Side-chain substitutions in a minibinder against a Methylobacterium bacteriophage protein

The target is a bacteriophage protein from Methylobacterium: MTDVVPPIPFVWQGDGFRPATAHWQRIADKHYAIGEVRNLVPEEQRSKASHGHQFAEIGDAWRTLPEHLAERFPTAEALRKFALIKAGFATVTEHVCGSQAEAQRLATVIASLDPYSVTEVRRNVVRHLRAMSQSLRAMGRDDFQRSKQGCLEVVAEMIGVPATTLSANVGRAA

The starting binder is: MSRKVRFVAEVVEYDGRRKLMVERFDENGELHIYTFYDIEDGDEVNVYEGDKVITFRPKDMDKPKVVEVD

This is the structural model for those sequences.
Amino acid sequence: MTDVVPPIPFVWQGDGFRPATAHWQRIADKHYAIGEVRNLVPEEQRSKASHGHQFAEIGDAWRTLPEHLAERFPTAEALRKFALIKAGFATVTEHVCGSQAEAQRLATVIASLDPYSVTEVRRNVVRHLRAMSQSLRAMGRDDFQRSKQGCLEVVAEMIGVPATTLSANVGRAA
Amino acid sequence: MSRKVRFVAEVVEYDGRRKLMVERFDENGELHIYTFYDIEDGDEVNVYEGDKVITFRPKDMDKPKVVEVD
Repeated sequence: MTDVVPPIPFVWQGDGFRPATAHWQRIADKHYAIGEVRNLVPEEQRSKASHGHQFAEIGDAWRTLPEHLAERFPTAEALRKFALIKAGFATVTEHVCGSQAEAQRLATVIASLDPYSVTEVRRNVVRHLRAMSQSLRAMGRDDFQRSKQGCLEVVAEMIGVPATTLSANVGRAA
Repeated sequence: MSRKVRFVAEVVEYDGRRKLMVERFDENGELHIYTFYDIEDGDEVNVYEGDKVITFRPKDMDKPKVVEVD
């Protein structure tokens, strides 16, 4: 039996590492036995989807997502892109089909080719939403700050806290 | 090598409308598909994985449904 253990975020507690949330604790319990010895190697990049320090608030939120949301966002990058799309920072392509069945089939194809996108099916129409790039080249500073704030507001709403709660832990004025 | 793709489907409110949200997690556990389907009375939602068809009936769903595909 060969299982692939997903990357599990651990938090240093001062005397050891623990999974970051109850969700990740259950994943660890599925893949590890009590008393089992494992070597841990810290990863320089927290998940391949991380974009470094300029998204620290989203990364912090991702590590502490409630259980039901943590299952939906296996990386901080996944959370960021979804939040960007929900906040309205998305490129939208619309495909009109001959039937609802045709649209449902097309949506599967489109989504499989673009895994960080969101696809919406309404009757015979497929809308393909892709998160805008947050690079300064793509947005500029003001649009970047608006998109970052929009993402925080979406995530705050998802977890039921004020957006200022998410930004307070970083402590930086921009 | 037996790896499973996992679909998670849930009836949600999205953009002020009731929709079926379908998420596809690939064999590495990475989210691949976010798709939202409008729900009308009597609708079935067909989701395709290769030559396999997964059918959801949102009217019968009172909690999230998970379907694994080999």

All structures and binding outcomes here come from computation, and none has been measured.

What is the predicted net effect on binding when the starting binder takes Phe36→Ile? A net loss. Phe36, in the binder's third strand, lies against target Phe82, Val118 and Glu120, while its backbone hydrogen-bonds to those of target Thr119 and Val121. The variant cannot be placed reliably, but the smaller, branched isoleucine probably covers this patch less well than a ring.

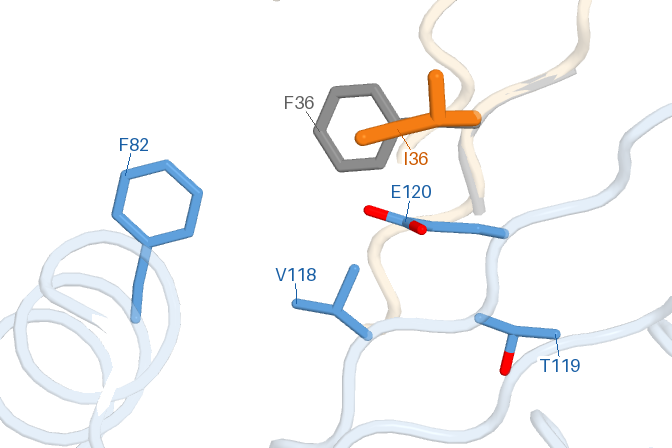
Binder Phe36→Ile beside target Phe82, Val118, Thr119 and Glu120, with the old side chain gray, the new one orange and target residues blue. The close-ups each come from a single predicted structure, whose polar contacts are dashed; the description keeps to bonds found in a majority of the models.

Up, down, or flat: predicted binding after Val45→Glu? Down. Val45, in the binder's fourth strand, only grazes target Gln104, and the variant's placement is uncertain. With so little contact at stake, the cost may lie in replacing a hydrophobic, strand-favoring residue with a charged one.

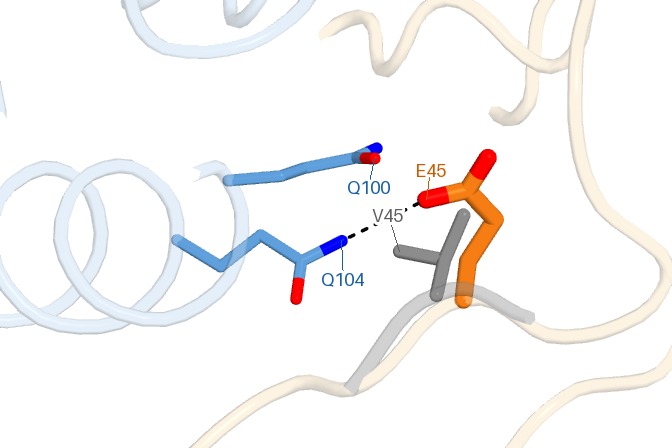
Binder Val45→Glu near target Gln100 and Gln104.

Would you expect Tyr34→Glu to leave the target bound more firmly than the running best does? No, less firmly, by prediction. Tyr34, in the binder's third strand, nestles against target Phe73, Phe82 and Val118, hydrogen-bonds to the backbone of target Arg72 and pairs its own backbone with target Thr119. No dependable complex emerges for glutamate, whose charge probably suits these hydrophobic neighbors poorly.

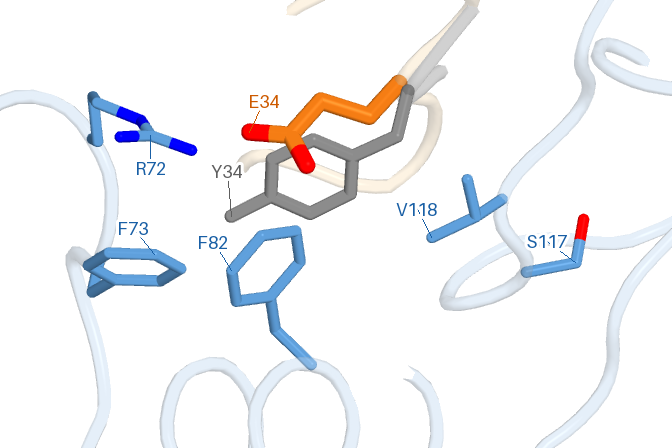
Binder Tyr34→Glu among target Arg72, Phe73, Phe82 and Val118.

How does Gly29→Leu change predicted affinity for the target? It probably lowers it. Gly29 sits in a binder loop without lasting target contact, and the variant has no reliable placement, so contacts do not explain the loss. The loop may need a backbone shape that glycine adopts more easily.

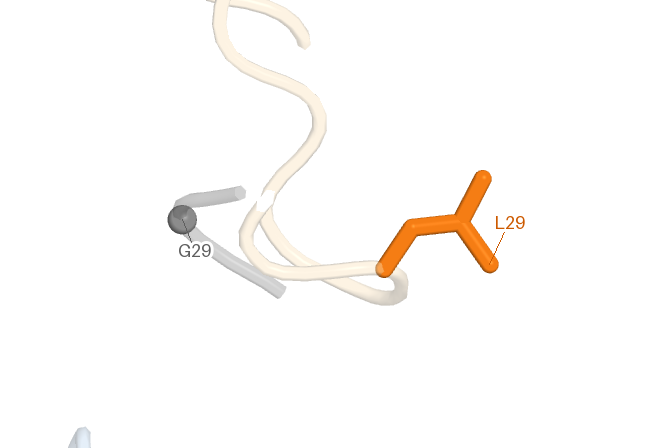
Binder Gly29→Leu laid onto the earlier design's pose, with no target residue close enough to draw.

What is the net effect of His32→Ile on modelled binding? A net loss. His32, early in the binder's third strand, only brushes target Pro115, and where isoleucine would sit is unresolved. That light contact explains little, though the position may prefer a polar side chain or a different shape.

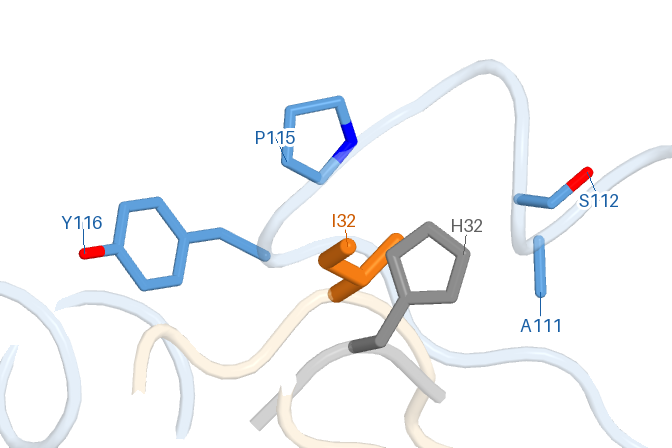
Binder His32→Ile near target Ala111, Ser112, Pro115 and Tyr116.

Does computed binding go up, go down or stay flat after Asp43→Lys and Glu44→Lys together? It goes down. These binder loop residues originally just reach target Gln100 and Gln104, respectively, and the variant yields no trustworthy complex. Reversing both charges may be unwelcome against a site rich in arginine, but the trial cannot separate the substitutions.

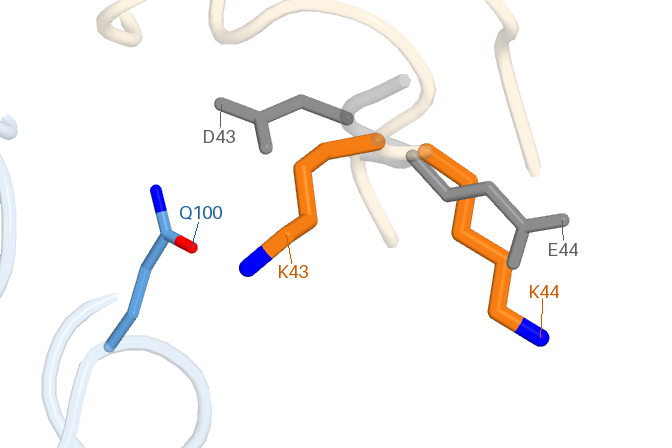
Binder Asp43→Lys and Glu44→Lys laid onto the earlier design's pose, near target Gln100.

Do you think Glu10→Asp with Tyr37→Phe holds the target more firmly than the running best does? No, the predicted hold is weaker. In the binder, first-strand Glu10 forms a salt bridge with target Arg72, and third-strand Tyr37 rests against target Gln104 and Val121. Aspartate keeps the charge with less reach, and phenylalanine keeps the ring without its hydroxyl. Either could matter, and the variant's geometry is too uncertain to say which.

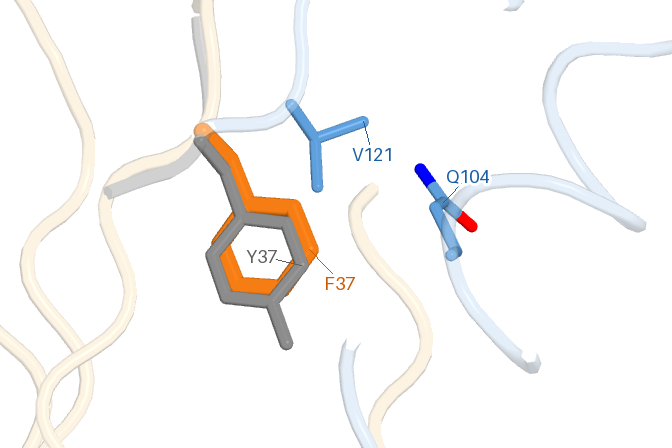
Binder Tyr37→Phe beside target Gln104 and Val121.

How does Asn46→Asp change expected affinity? It probably lowers it. Asn46, in the binder's fourth strand, hydrogen-bonds through its backbone to target Gln104. Aspartate could in principle do the same, so that bond does not explain the loss. The new charge may be responsible, though there is no reliable structure to check.

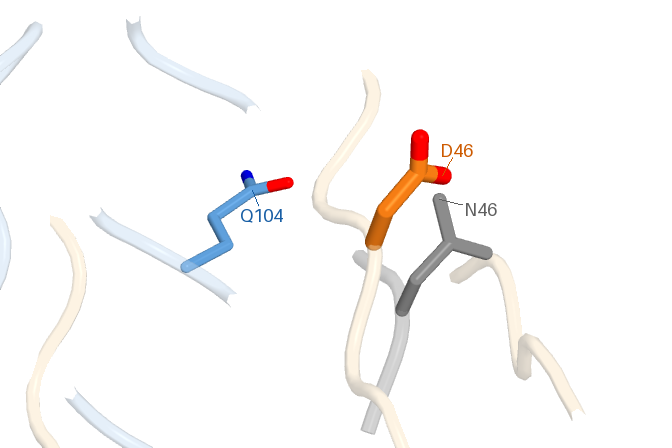
Binder Asn46→Asp beside target Gln104.

What net effect is predicted when the running best takes His32→Asn? A net loss in binding. Histidine's light touch on target Pro115 gives way to an unresolved arrangement. Since polar asparagine and hydrophobic isoleucine both fall short at this binder position, polarity alone seems insufficient, and reach or shape may matter.

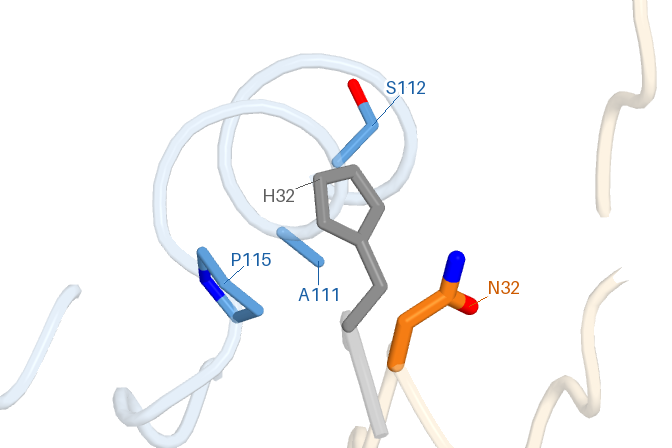
Binder His32→Asn near target Ala111, Ser112 and Pro115.

Up, down, or flat: modelled binding after Asp62→Ile? About flat. Neither residue keeps contact with the target from this binder loop, which may explain the indifference. A salt bridge appears elsewhere, between binder Asp41 and target Arg123, without clear benefit. The starting design remains the running best.

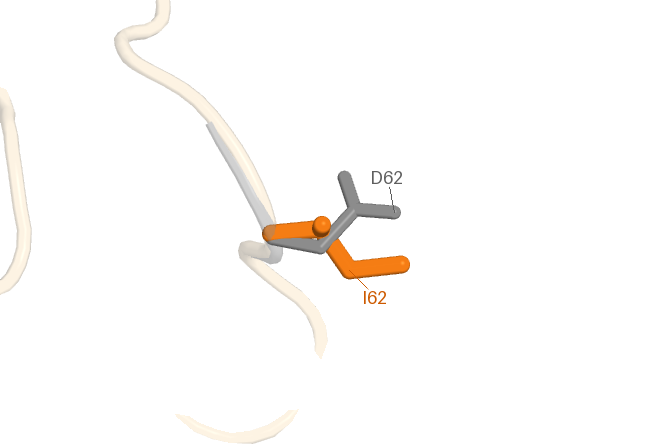
Binder Asp62→Ile, with the old binder laid onto the new pose and no target residue close enough to draw.

Would you say Ile33→Ser leaves the target bound more firmly? Yes, far more firmly, by prediction. Ile33, in the binder's third strand, leans on target Ala111. Serine keeps that contact and adds a hydrogen bond to the alanine's backbone. Binder Arg24 now meets target Ala111 and Ser112, and binder His32 pairs backbones with target Tyr116, although binder Glu23 loses its salt bridge to target Arg72. A small polar side chain plausibly lets the strand settle closer and extend its pairing. Ser33 is carried forward.

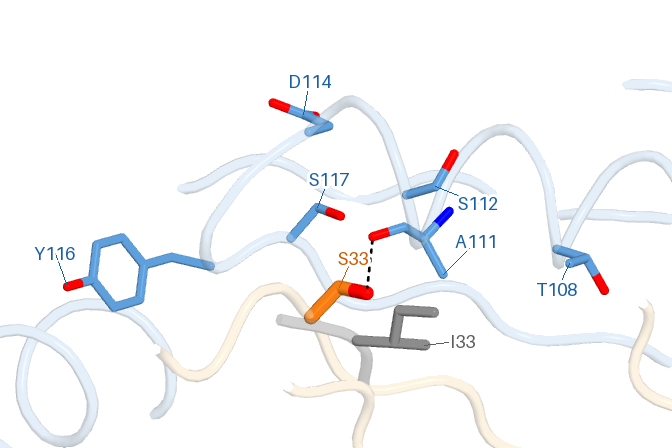
Binder Ile33→Ser among target Thr108, Ala111, Ser112 and Tyr116.

How do Ser33→Pro and Phe36→Ile together change predicted affinity? They probably lower it greatly, and no convincing complex is found. Proline lacks the hydroxyl that serine can offer target Ala111 and tends to distort strands, while isoleucine removes the ring lying against target Phe82 and Val118. Phe36→Ile is unfavorable alone in the starting design, so proline's share of the loss is unknown.

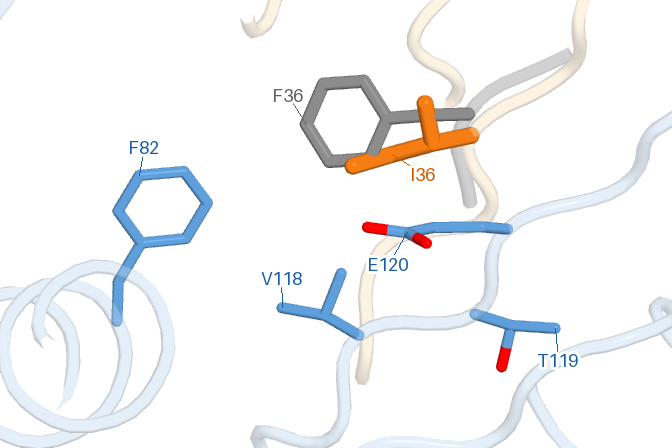
Binder Phe36→Ile laid onto the earlier design's pose, beside target Phe82, Val118, Thr119 and Glu120.

What is the net effect of Glu30→Lys on computed binding? Essentially none. Glu30, in a binder loop, has no persistent target partner, and lysine only skims target Pro74, while binder Leu31 gains contact with target Tyr116. The position seems too peripheral for its charge to matter much, and Glu30 stays.

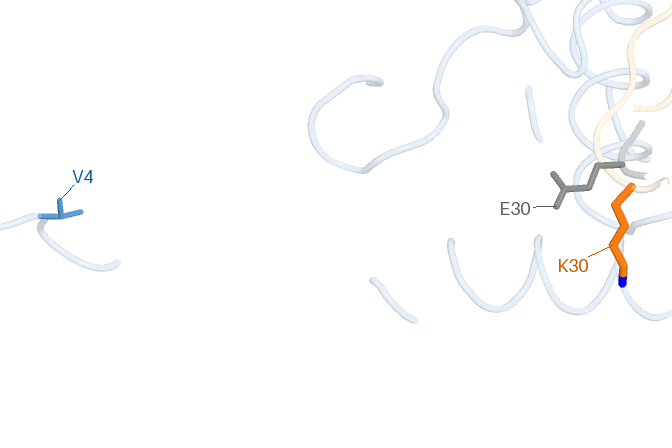
Binder Glu30→Lys with target Val4.

Up, down, or flat: predicted binding after His32→Gln and Gly42→Ile? Up. Binder Gln32 keeps histidine's backbone pairing with target Tyr116, and adds contact with target Pro74 and a hydrogen bond to the backbone of target Arg72. In a binder loop, Ile42 lightly meets target Gln100 and Gln104, where glycine has no regular partner. Binder Phe25 also reaches target Pro74, while binder Tyr48 loses contact with target Gln104. Glutamine's flexible reach is an appealing explanation, but neither substitution is tested alone. Both are carried forward.

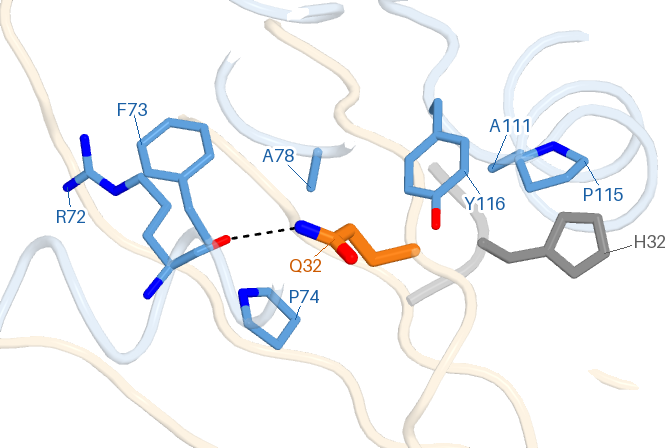
Binder His32→Gln among target Arg72, Pro74, Ala78 and Tyr116.

Would you expect Tyr34→Met to hold the target more firmly than the running best does? Yes, the modelled hold is firmer. Methionine gives up tyrosine's hydrogen bond to target Arg72 and its contact with target Val118, but stays against target Phe73 and Phe82 and keeps the backbone pairing with target Ser117 and Thr119. Binder Gln32 also gains contact with target Ala78. Given the loss with glutamate, this site seems to want hydrophobic character without requiring a ring. Met34 joins the running best.

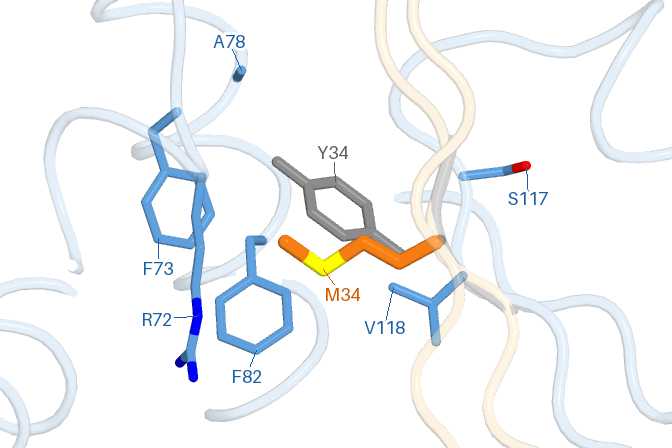
Binder Tyr34→Met among target Arg72, Phe73, Phe82 and Val118.

How do Asn46→Glu and Tyr48→Leu change expected affinity? They probably leave it about unchanged. In the binder's fourth strand, Glu46 preserves the backbone hydrogen bond to target Gln104, and Leu48, like tyrosine, lies against target Arg105 and Thr108. Hydrogen bonds appear from the backbone of binder Leu48 to target Thr108 and from binder Gln32 to the backbone of target Arg72, without evident gain. The substitutions may each be neutral or may offset one another, and neither is kept.

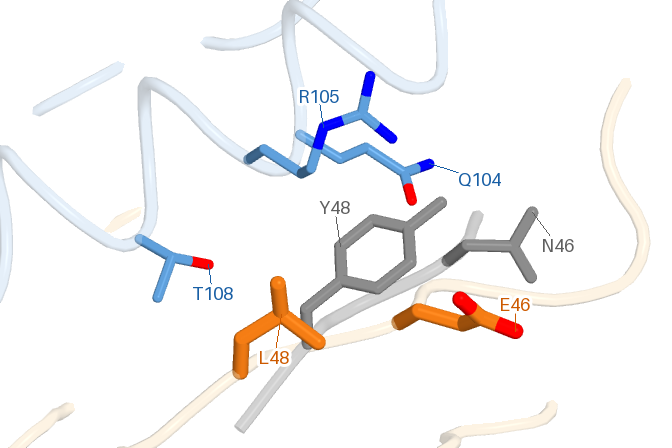
Binder Asn46→Glu and Tyr48→Leu beside target Gln104, Arg105 and Thr108.

What is the predicted net effect of Gln32→Phe? A net loss in binding. Backbone pairing with target Tyr116 survives, but the side chain leaves target Pro74 and Ala78 for the target stretch from Ala111 to Pro115. Binder Arg24 loses contact with target Ala111, and binder Leu31 exchanges target Pro115 and Tyr116 for Phe73. The bulky ring appears to make its contacts at its neighbors' expense, so Gln32 stays.

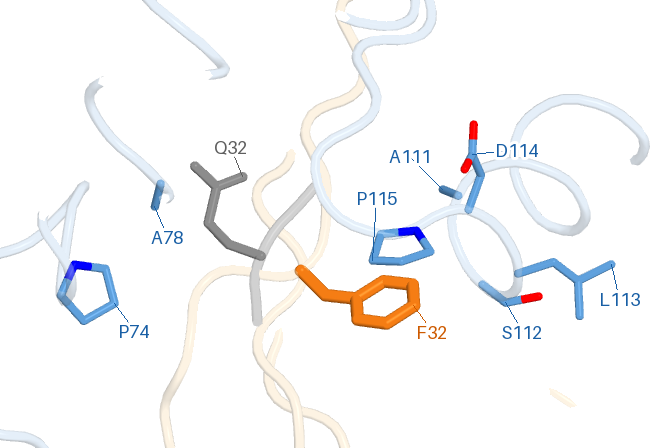
Binder Gln32→Phe among target Pro74, Ala78 and Ala111 through Pro115.

The best design overall carries His32→Gln, Ile33→Ser, Tyr34→Met and Gly42→Ile. Its interface is modelled with confidence, and it is predicted to bind far better than the start.

Its sequence is: MSRKVRFVAEVVEYDGRRKLMVERFDENGELQSMTFYDIEDIDEVNVYEGDKVITFRPKDMDKPKVVEVD

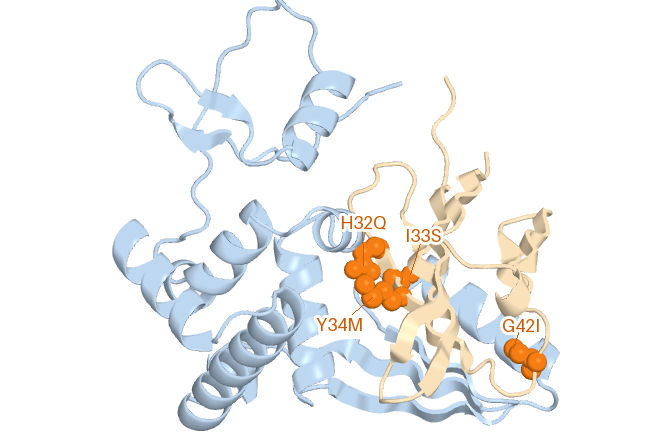
The final complex, with the target pale blue, the binder pale orange and side chains that differ from the start as orange spheres.

What, then, does this target want from a binder? The predictions favor a strand, binder positions 32 to 38, whose backbone pairs with target Tyr116, Ser117, Thr119 and Val121. Along it they favor a small hydrogen-bonding serine at 33 beside target Ala111, a flexible hydrophobic methionine at 34 against target Phe73 and Phe82, and an aromatic ring at 36 against target Phe82 and Val118. Glutamine appears to suit 32, though its gain comes jointly with isoleucine at 42. Around this strand, the best design sets acidic Glu10, Asp15, Asp38 and Asp41 opposite target Arg72, Lys86, Arg122 and Arg123, respectively, although no trial isolates these salt bridges.

The predictions disfavor isoleucine, asparagine or phenylalanine at binder position 32, isoleucine at 33 or 36, and glutamate at 34. Proline at 33, lysines at 43 and 44, and aspartate at 10 with phenylalanine at 37 are suspect, but are tested only in combinations. The predictions also favor caution where a binder side chain has little to do with the target, since leucine at 29, glutamate at 45 and aspartate at 46 each lower computed binding.